Scientist: The target is the protein-export chaperone SecB from Eubacteriales: MESAFQYKKPYLQKVDYLINKEFDPKGKSSVEIQVNMSVELNKDSELSEATVALHVEIGEKDERSPYYIAVTEEARFKWDSGLTEEQIDRLLNQNAPTLLLSYIRPLVSQLTASSPYGAYDIPFMNFTERR

The starting nanobody, numbered sequentially, is: QVQLQESGGGLVQAGGSLRLSCAASGRTDSIVEVGWFRQAPGTEREFVAAILWVFGPTYYADSVKGRFTISIDKAKNTVYLQMNSLKPEDTAVYYCAALSYDEGGNASVYWGQGTQVTVSS

Predicted structure:
């Protein structure tokens, strides 16, 4: 299975990290942090290759959120003729973004742990419900 | 549907080791990621470690890095958590969870029943 669908090591394309110094968690009953994800997929079926980029945004730039974080990781994927088109599409739309998120999670955890508000760990995410 | 069964929990002295197992059955070809989580009484369930099913990369919470190792035996559809240098604060019920997609592309998280780990001083 692994030899039929391969990836090159993902790389960090972009990171933004901003603290909202005016955020005050005290006196609030709960804090909701927005997490938005988008996937950019550029598939070349003739060459059996694709580039997948995952963009993750966490929080807002205003006082409603403790911080704003934006991270983009990108990787190239290749496959051989042993896979069906359906298998390739599933791997690119489900497994590839999950791989990219696995590189983003430790970065976000470290960045948020450095904040005055404590570490945040990104939960499991569904990548097939993009609109 | 995916079913998960944890095993390997128990009582161990501080500094000791345990290996947890998470055996997956059912639609295992639909699994994309497996993780270990833990919950101590009076706390929220917290992330411990994860492994990607197809590619194999691993990820750890800072509190367990260097002490815990997640691995997979693909032939047995089983994910392991090797826990070394255990501390009393590692005492918790440990759960495995799998992120899985159905044929329509809908994702679900399936949870095991949990296995108790108790670390005595």
């Amino acid at each position: 299975m692994e030899s039929a669908f391969q990836y090159k090591k993902p790389y960090l394309q972009k990171v933004d990290y901003l603290i909202n110094k005016e955020f005050d968690p005290k006196g609030k009953s709960s804090v909701e942090i927005q997490v938005n994800m988008s996937v950019e997929l550029n598939k070349d079926s003739e060459l059996s290759e694709a580039t997948v980029a995952l963009h993750v945004e966490i929080g807002e730039k205003d006082e409603r959120s403790p911080y704003y974080i934006a991270v983009t990781e990108e990787a190239r994927f290749k496959w051989d003729s042993g896979l069906t088109e359906e298998q390739i599409d599933r791997l690119l739309n489900q497994n590839a973004p999950t791989l990219l998120l696995s590189y983003i999670r430790p970065l976000v955890s470290q960045l948020t742990a450095s904040s005055p508000y404590g570490a945040y760990d990104i939960p499991f995410m569904n990548f097939t419900e993009r609109r | 549907q995916v079913q998960l069964q944890e095993s390997g929990g128990g009582l161990v002295q501080a500094g000791g080791s345990l290996r947890l197992s998470c055996a997956a059955s059912g639609r295992t070809d639909s699994i994309v990621e497996v993780g270990w989580f833990r919950q101590a009484p009076g706390t929220e369930r917290e992330f411990v470690a994860a492994i990607l099913w197809v590619f194999g990369p691993t990820y750890y919470a800072d509190s367990v890095k260097g002490r815990f190792t997640i691995s997979i035996d693909k032939a047995k559809n089983t994910v392991y958590l090797q826990m070394n240098s255990l501390k009393p604060e590692d005492t918790a019920v440990y759960y495995c969870a799998a992120l899985s997609y159905d044929e329509g592309g809908n994702a679900s998280v399936y949870w095991g029943q949990g296995t108790q780990v108790t670390v005595s001083s």

Colleague: All structures and binding effects here are predictions, not experimental findings.

Scientist: Say we put P57→I into the binder's CDR2. Gain, loss or no real change?

Colleague: A large predicted gain, so this becomes the working design. Proline only grazes the target's Y7, L99 and S102, whereas isoleucine settles against L99, plausibly burying more hydrophobic surface. Elsewhere, binder V32 meets target Q94 and N95, and binder D29 forms a salt bridge with R90, though E33 loses its bridge to R105.

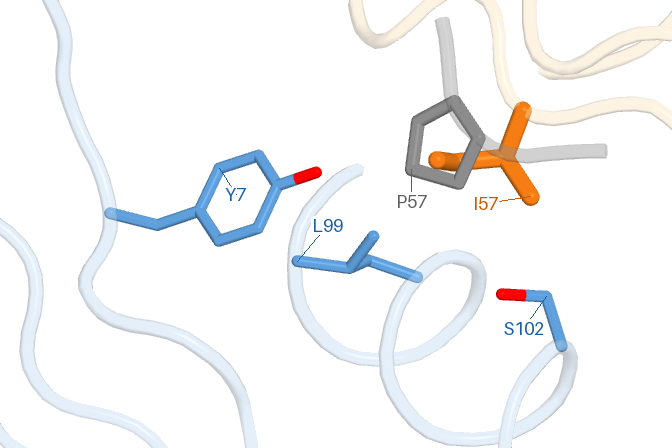
P57→I beside target Y7, L99 and S102, with the old side chain gray, the new one orange and target residues blue. In every panel, a dashed line is a polar contact in that particular model; the discussion ignores those that don't recur across predictions.

Scientist: Does L99→Y + Y101→F, in CDR3, bind more tightly than the working design?

Colleague: Yes, by prediction, and both carry forward. Binder Y99 keeps leucine's contacts with target F124 and F127, gives up M125 and hydrogen-bonds to the F127 backbone. F101 lies against target Q94, as tyrosine did. Neither substitution can be credited alone.

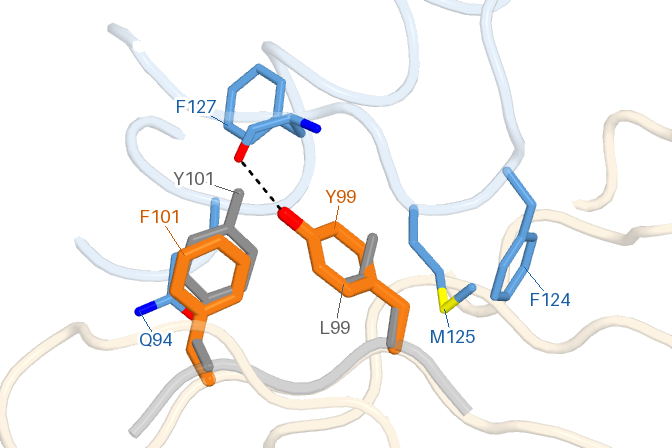
L99→Y + Y101→F with target Q94, F124, M125 and F127.

Scientist: What is expected of V54→P + F55→I in CDR2?

Colleague: Binding is likely much impaired, with no reliable pose. In the working design, V54 touches target L91 and N95, while F55 nestles among F5, Y7, N95 and L99. Proline may distort the loop, and isoleucine may underfill that site.

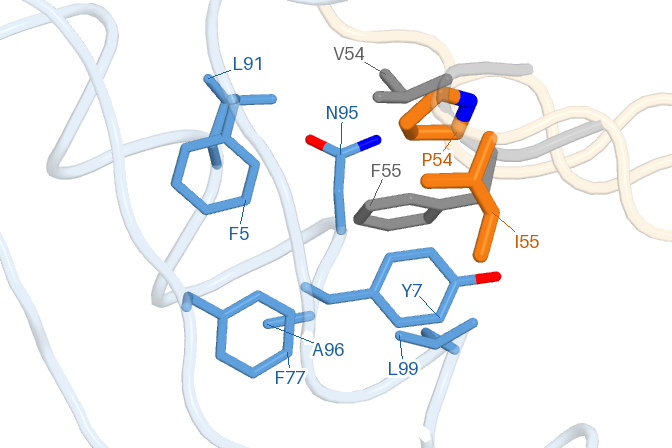
V54→P + F55→I overlaid on the earlier pose, near target F5, Y7, L91, N95 and L99.

Scientist: Gain or loss for L52→F + I57→F?

Colleague: A large predicted loss, again without a dependable pose. Both original CDR2 residues lean on target L99, and L52 also on T98. Two rings may be too bulky against this helix.

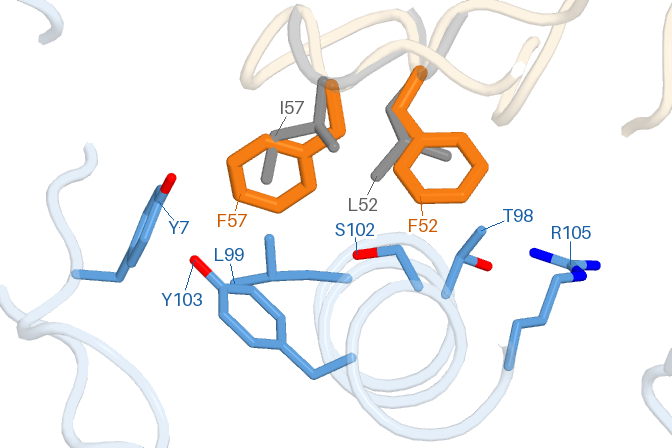
L52→F + I57→F overlaid on the earlier pose, near target T98, L99 and S102.

Scientist: Does D29→E + L52→I bind more tightly?

Colleague: No, far less tightly in the prediction, and its placement is uncertain. CDR1's D29 only brushes target R90 by now, whereas L52 rests on T98 and L99. I suspect isoleucine's earlier branching fits the helix poorly, but the pair doesn't isolate that.

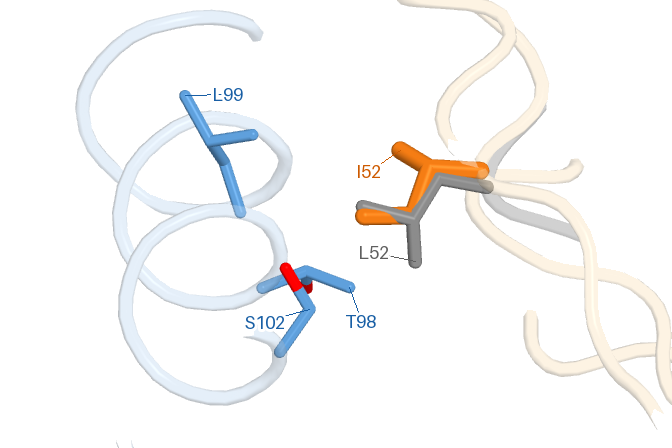
L52→I beside target T98, L99 and S102.

Scientist: What is the outlook for E33→T in CDR1?

Colleague: Likely much impaired binding, with no trustworthy pose. E33 lies against target F124, and the shorter threonine may fail to reach the ring.

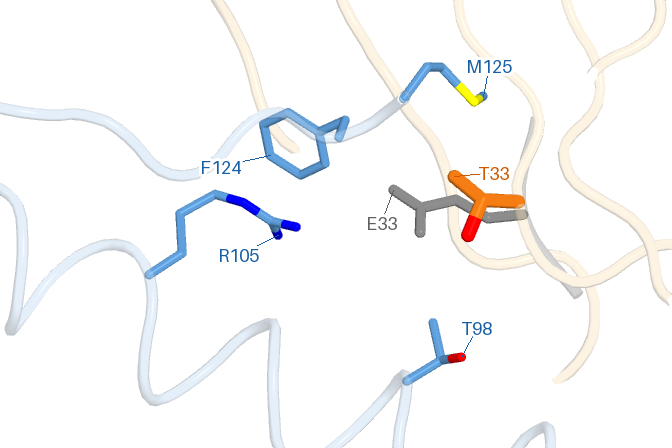
E33→T near target T98, R105, F124 and M125.

Scientist: Say we make F101→H. Which way does binding go?

Colleague: It falls sharply in the model. Histidine keeps the contact with target Q94 and even adds a hydrogen bond to it, while binder V109 picks up F127. The contacts don't explain the drop, though burying a more polar ring may be costly.

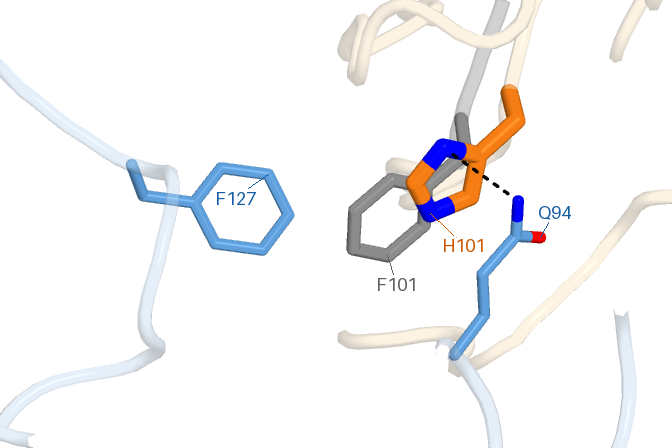
F101→H with target Q94 and F127.

Scientist: Is Y99→L + V109→L, in CDR3, a tighter binder?

Colleague: No, it is predicted to be weaker. Binder L99 touches target F124 and M125 but loses F127 and the backbone hydrogen bond. L109 adds F124 to valine's M125 contact, apparently without net benefit. Either substitution could be responsible.

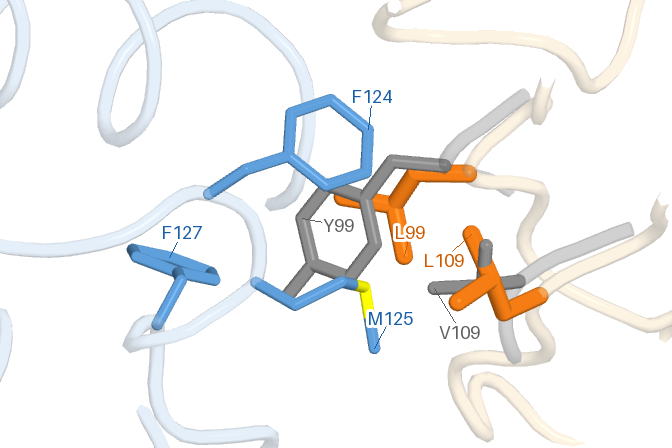
Y99→L + V109→L with target F124, M125 and F127.

Scientist: What should we expect from G35→D + F101→Y?

Colleague: Likely much poorer binding. Y101 still meets target Q94. In CDR1, G35 skims target F124, whereas aspartate contacts M125, and binder E33 and F37 both lose F124. A charge beside that hydrophobic patch is a plausible culprit, though untested alone.

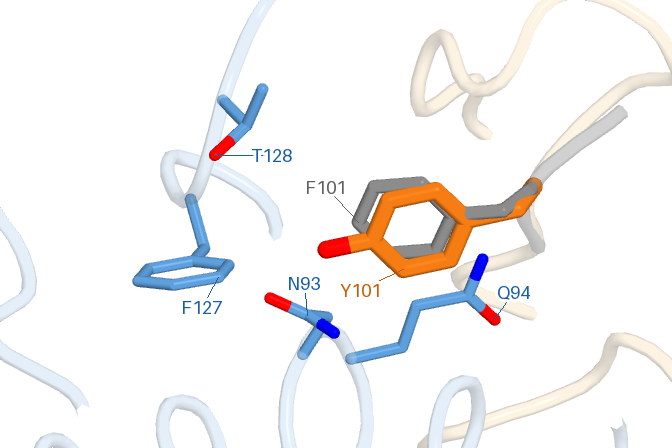
F101→Y near target N93, Q94, F127 and T128.

Scientist: Gain, loss or no change with S30→Q + T58→P?

Colleague: A predicted gain, and both join the working design. Neither original residue steadily contacts the target. Q30 in CDR1 just brushes R90, and P58 in CDR2 stays clear. Binder F101 gains a backbone hydrogen bond to R90, but L52 and I57 loosen from target L99, and binder D62 nears the like-charged D121. The benefit may be indirect, perhaps through loop shape.

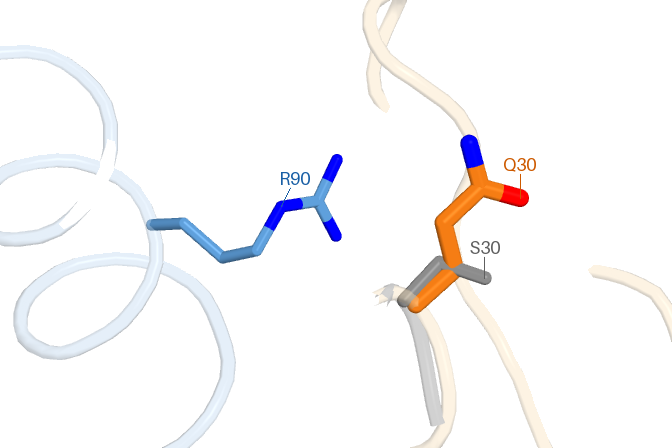
S30→Q beside target R90.

Scientist: Does F55→I alone tighten binding?

Colleague: No, predicted binding is far weaker, with no credible pose. F55 sits among target F5, Y7, N95, A96 and L99. This step isolates the substitution, suggesting that the site needs a broad aromatic ring and that hydrophobicity alone is insufficient.

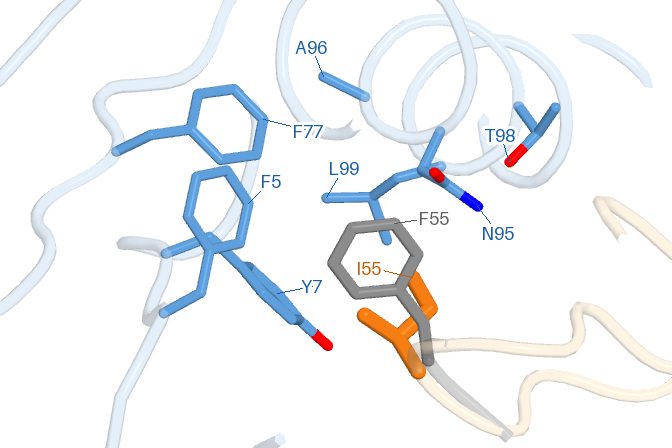
F55→I overlaid on the earlier pose, near target F5, Y7, N95, A96 and L99.

Scientist: What is the forecast for A97→W in CDR3?

Colleague: Likely much impaired binding. Alanine hardly reaches target F124, while tryptophan presses against F124 and M125. But the binder shifts: its Y99 loses F124, and its Y59 loses a hydrogen bond to R105. The bulk seems to displace existing contacts.

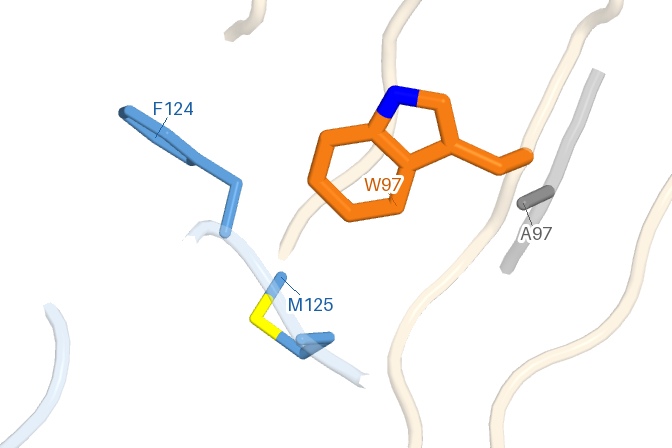
A97→W with target F124 and M125.

Scientist: And L52→T, gain or loss?

Colleague: A large computed loss. Leucine rests on target T98, while threonine merely grazes S102. The pose moves, separating binder V32 from T98, F47 from F124 and V54 from L91. Together with the earlier steps, this suggests leucine's shape helps seat the binder.

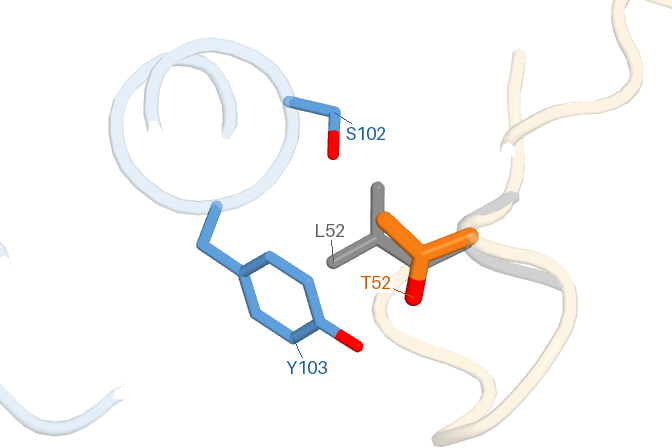
L52→T near target S102 and Y103, with the old binder laid onto the new pose.

Scientist: Does Y99→G bind more tightly?

Colleague: No, about as tightly by prediction, so the working design keeps tyrosine. Y99 now covers target F124, M125 and F127, and glycine retains only faint contact with the first two. Binder V32 and E33 pick up M125, with E33 hydrogen-bonding to its backbone, which may compensate. The ring appears dispensable.

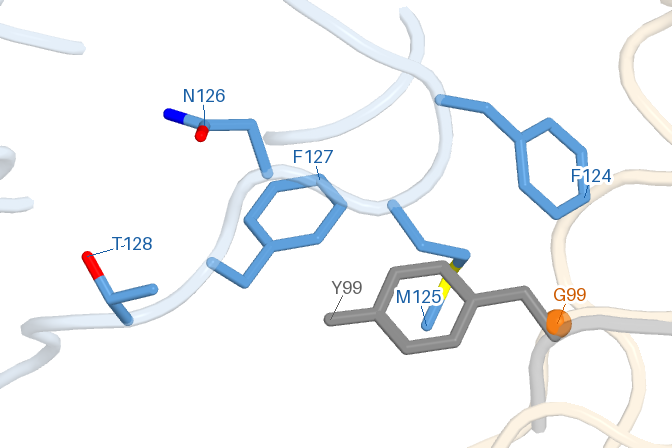
Y99→G beside target F124, M125 and F127.

Scientist: What is expected of E33→Y + Y99→V?

Colleague: Likely a severe impairment. Y33 extends beyond glutamate's F124 contact to target T98 and M125, and hydrogen-bonds to the F124 and M125 backbone. V99 keeps M125 and trades F124 and F127 for T128. Binder F37 loses F124, and Y59 its bond to R105. Since position 99 tolerates glycine, I suspect Y33, without proof.

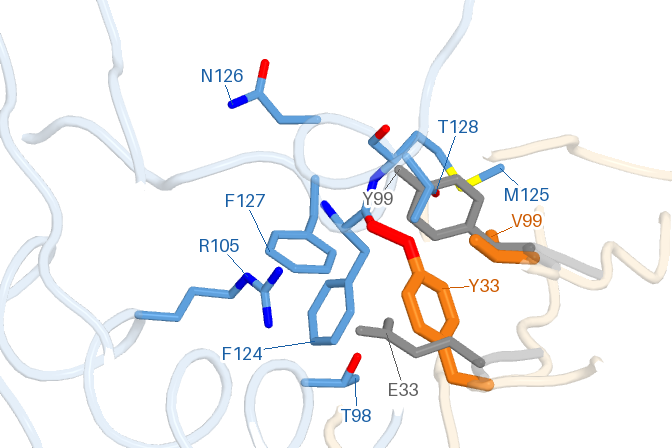
E33→Y + Y99→V with target T98, F124, M125, F127 and T128.

Scientist: Say we introduce I57→V + A97→N. Gain or loss?

Colleague: A large predicted loss. Valine, like isoleucine at this stage, only skims target Y7, L99 and S102. N97 loses alanine's faint contact with F124, while binder Y99 loses F124 and Y59 its R105 bond. That echoes A97→W, hinting that position 97 should stay small, though valine may contribute.

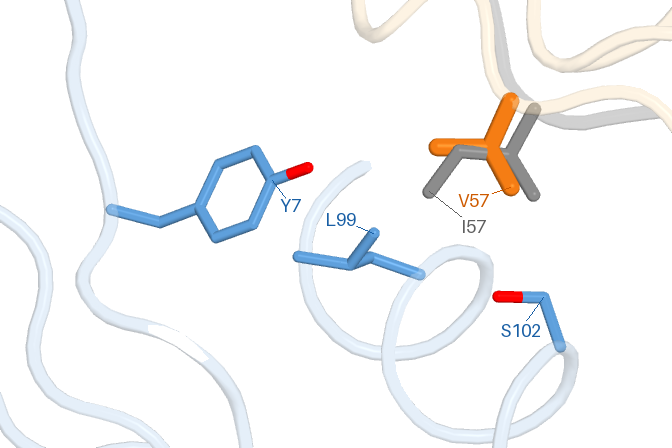
I57→V near target Y7, L99 and S102.

Scientist: Is Y99→M + F101→M any tighter?

Colleague: No, it is modelled as about equal and isn't kept. Binder M99 retains target F124 and M125 but not F127. M101 retains Q94 and takes up F127, though the backbone bond to R90 goes. Flexible nonpolar chains apparently can replace these rings.

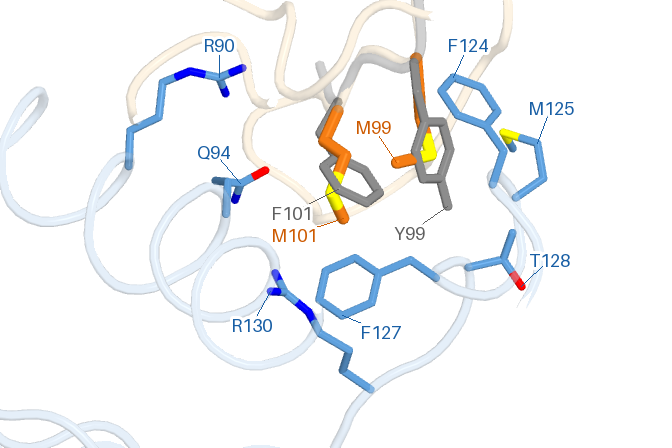
Y99→M + F101→M with target R90, Q94, F124, M125 and F127.

Scientist: What is the expected outcome of Y59→E + F101→S?

Colleague: Likely much impaired binding. In CDR2, Y59 lies against target R105 and hydrogen-bonds to it, whereas E59 forms a salt bridge there and touches S102 and F124. S101 hydrogen-bonds to Q94 but loses the backbone bond to R90. The pose shifts, taking binder E33 and F37 off F124. The new polar bonds apparently don't repay the disturbed packing.

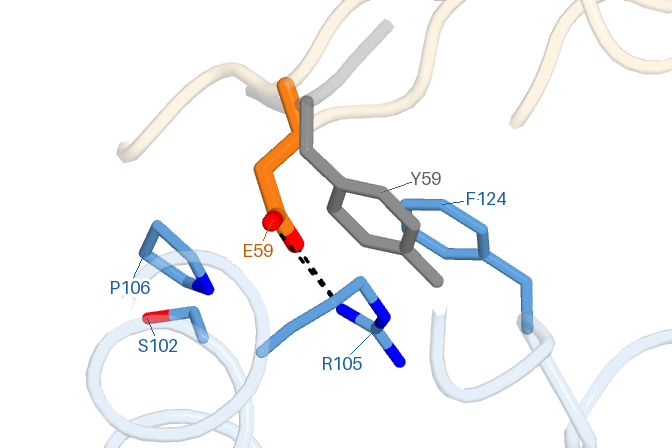
Y59→E with target S102, R105, P106 and F124.

Scientist: Which design is best overall?

Colleague: The one with S30→Q + P57→I + T58→P + L99→Y + Y101→F, predicted to bind far better than the start, with a confidently modelled interface: QVQLQESGGGLVQAGGSLRLSCAASGRTDQIVEVGWFRQAPGTEREFVAAILWVFGIPYYADSVKGRFTISIDKAKNTVYLQMNSLKPEDTAVYYCAAYSFDEGGNASVYWGQGTQVTVSS

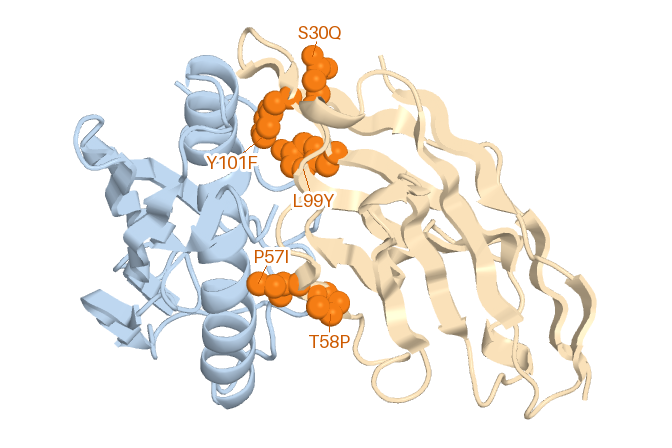
The final complex, with the target pale blue, the binder pale orange and side chains that differ from the start as orange spheres.

Scientist: So what does this target want from a binder?

Colleague: The predictions favor well-fitted, largely nonpolar contacts. Binder F55 supplies an aromatic ring to the site around target F5, Y7 and L99. Binder V32, L52 and V54 line the target helix from L91 to T98, with leucine preferred at 52, and isoleucine beats proline at 57. Target F124 is best left surrounded by binder E33, F37, F47 and A50, with 35 and 97 probably kept small. Binder Y59 holds target R105. Position 101 favors a nonpolar side chain against target Q94, while 99 is more forgiving.

The predictions discourage extra bulk or charge around target F124, shrinking binder residues 33, 52 or 55, and giving up nonpolar packing for a new hydrogen bond or salt bridge.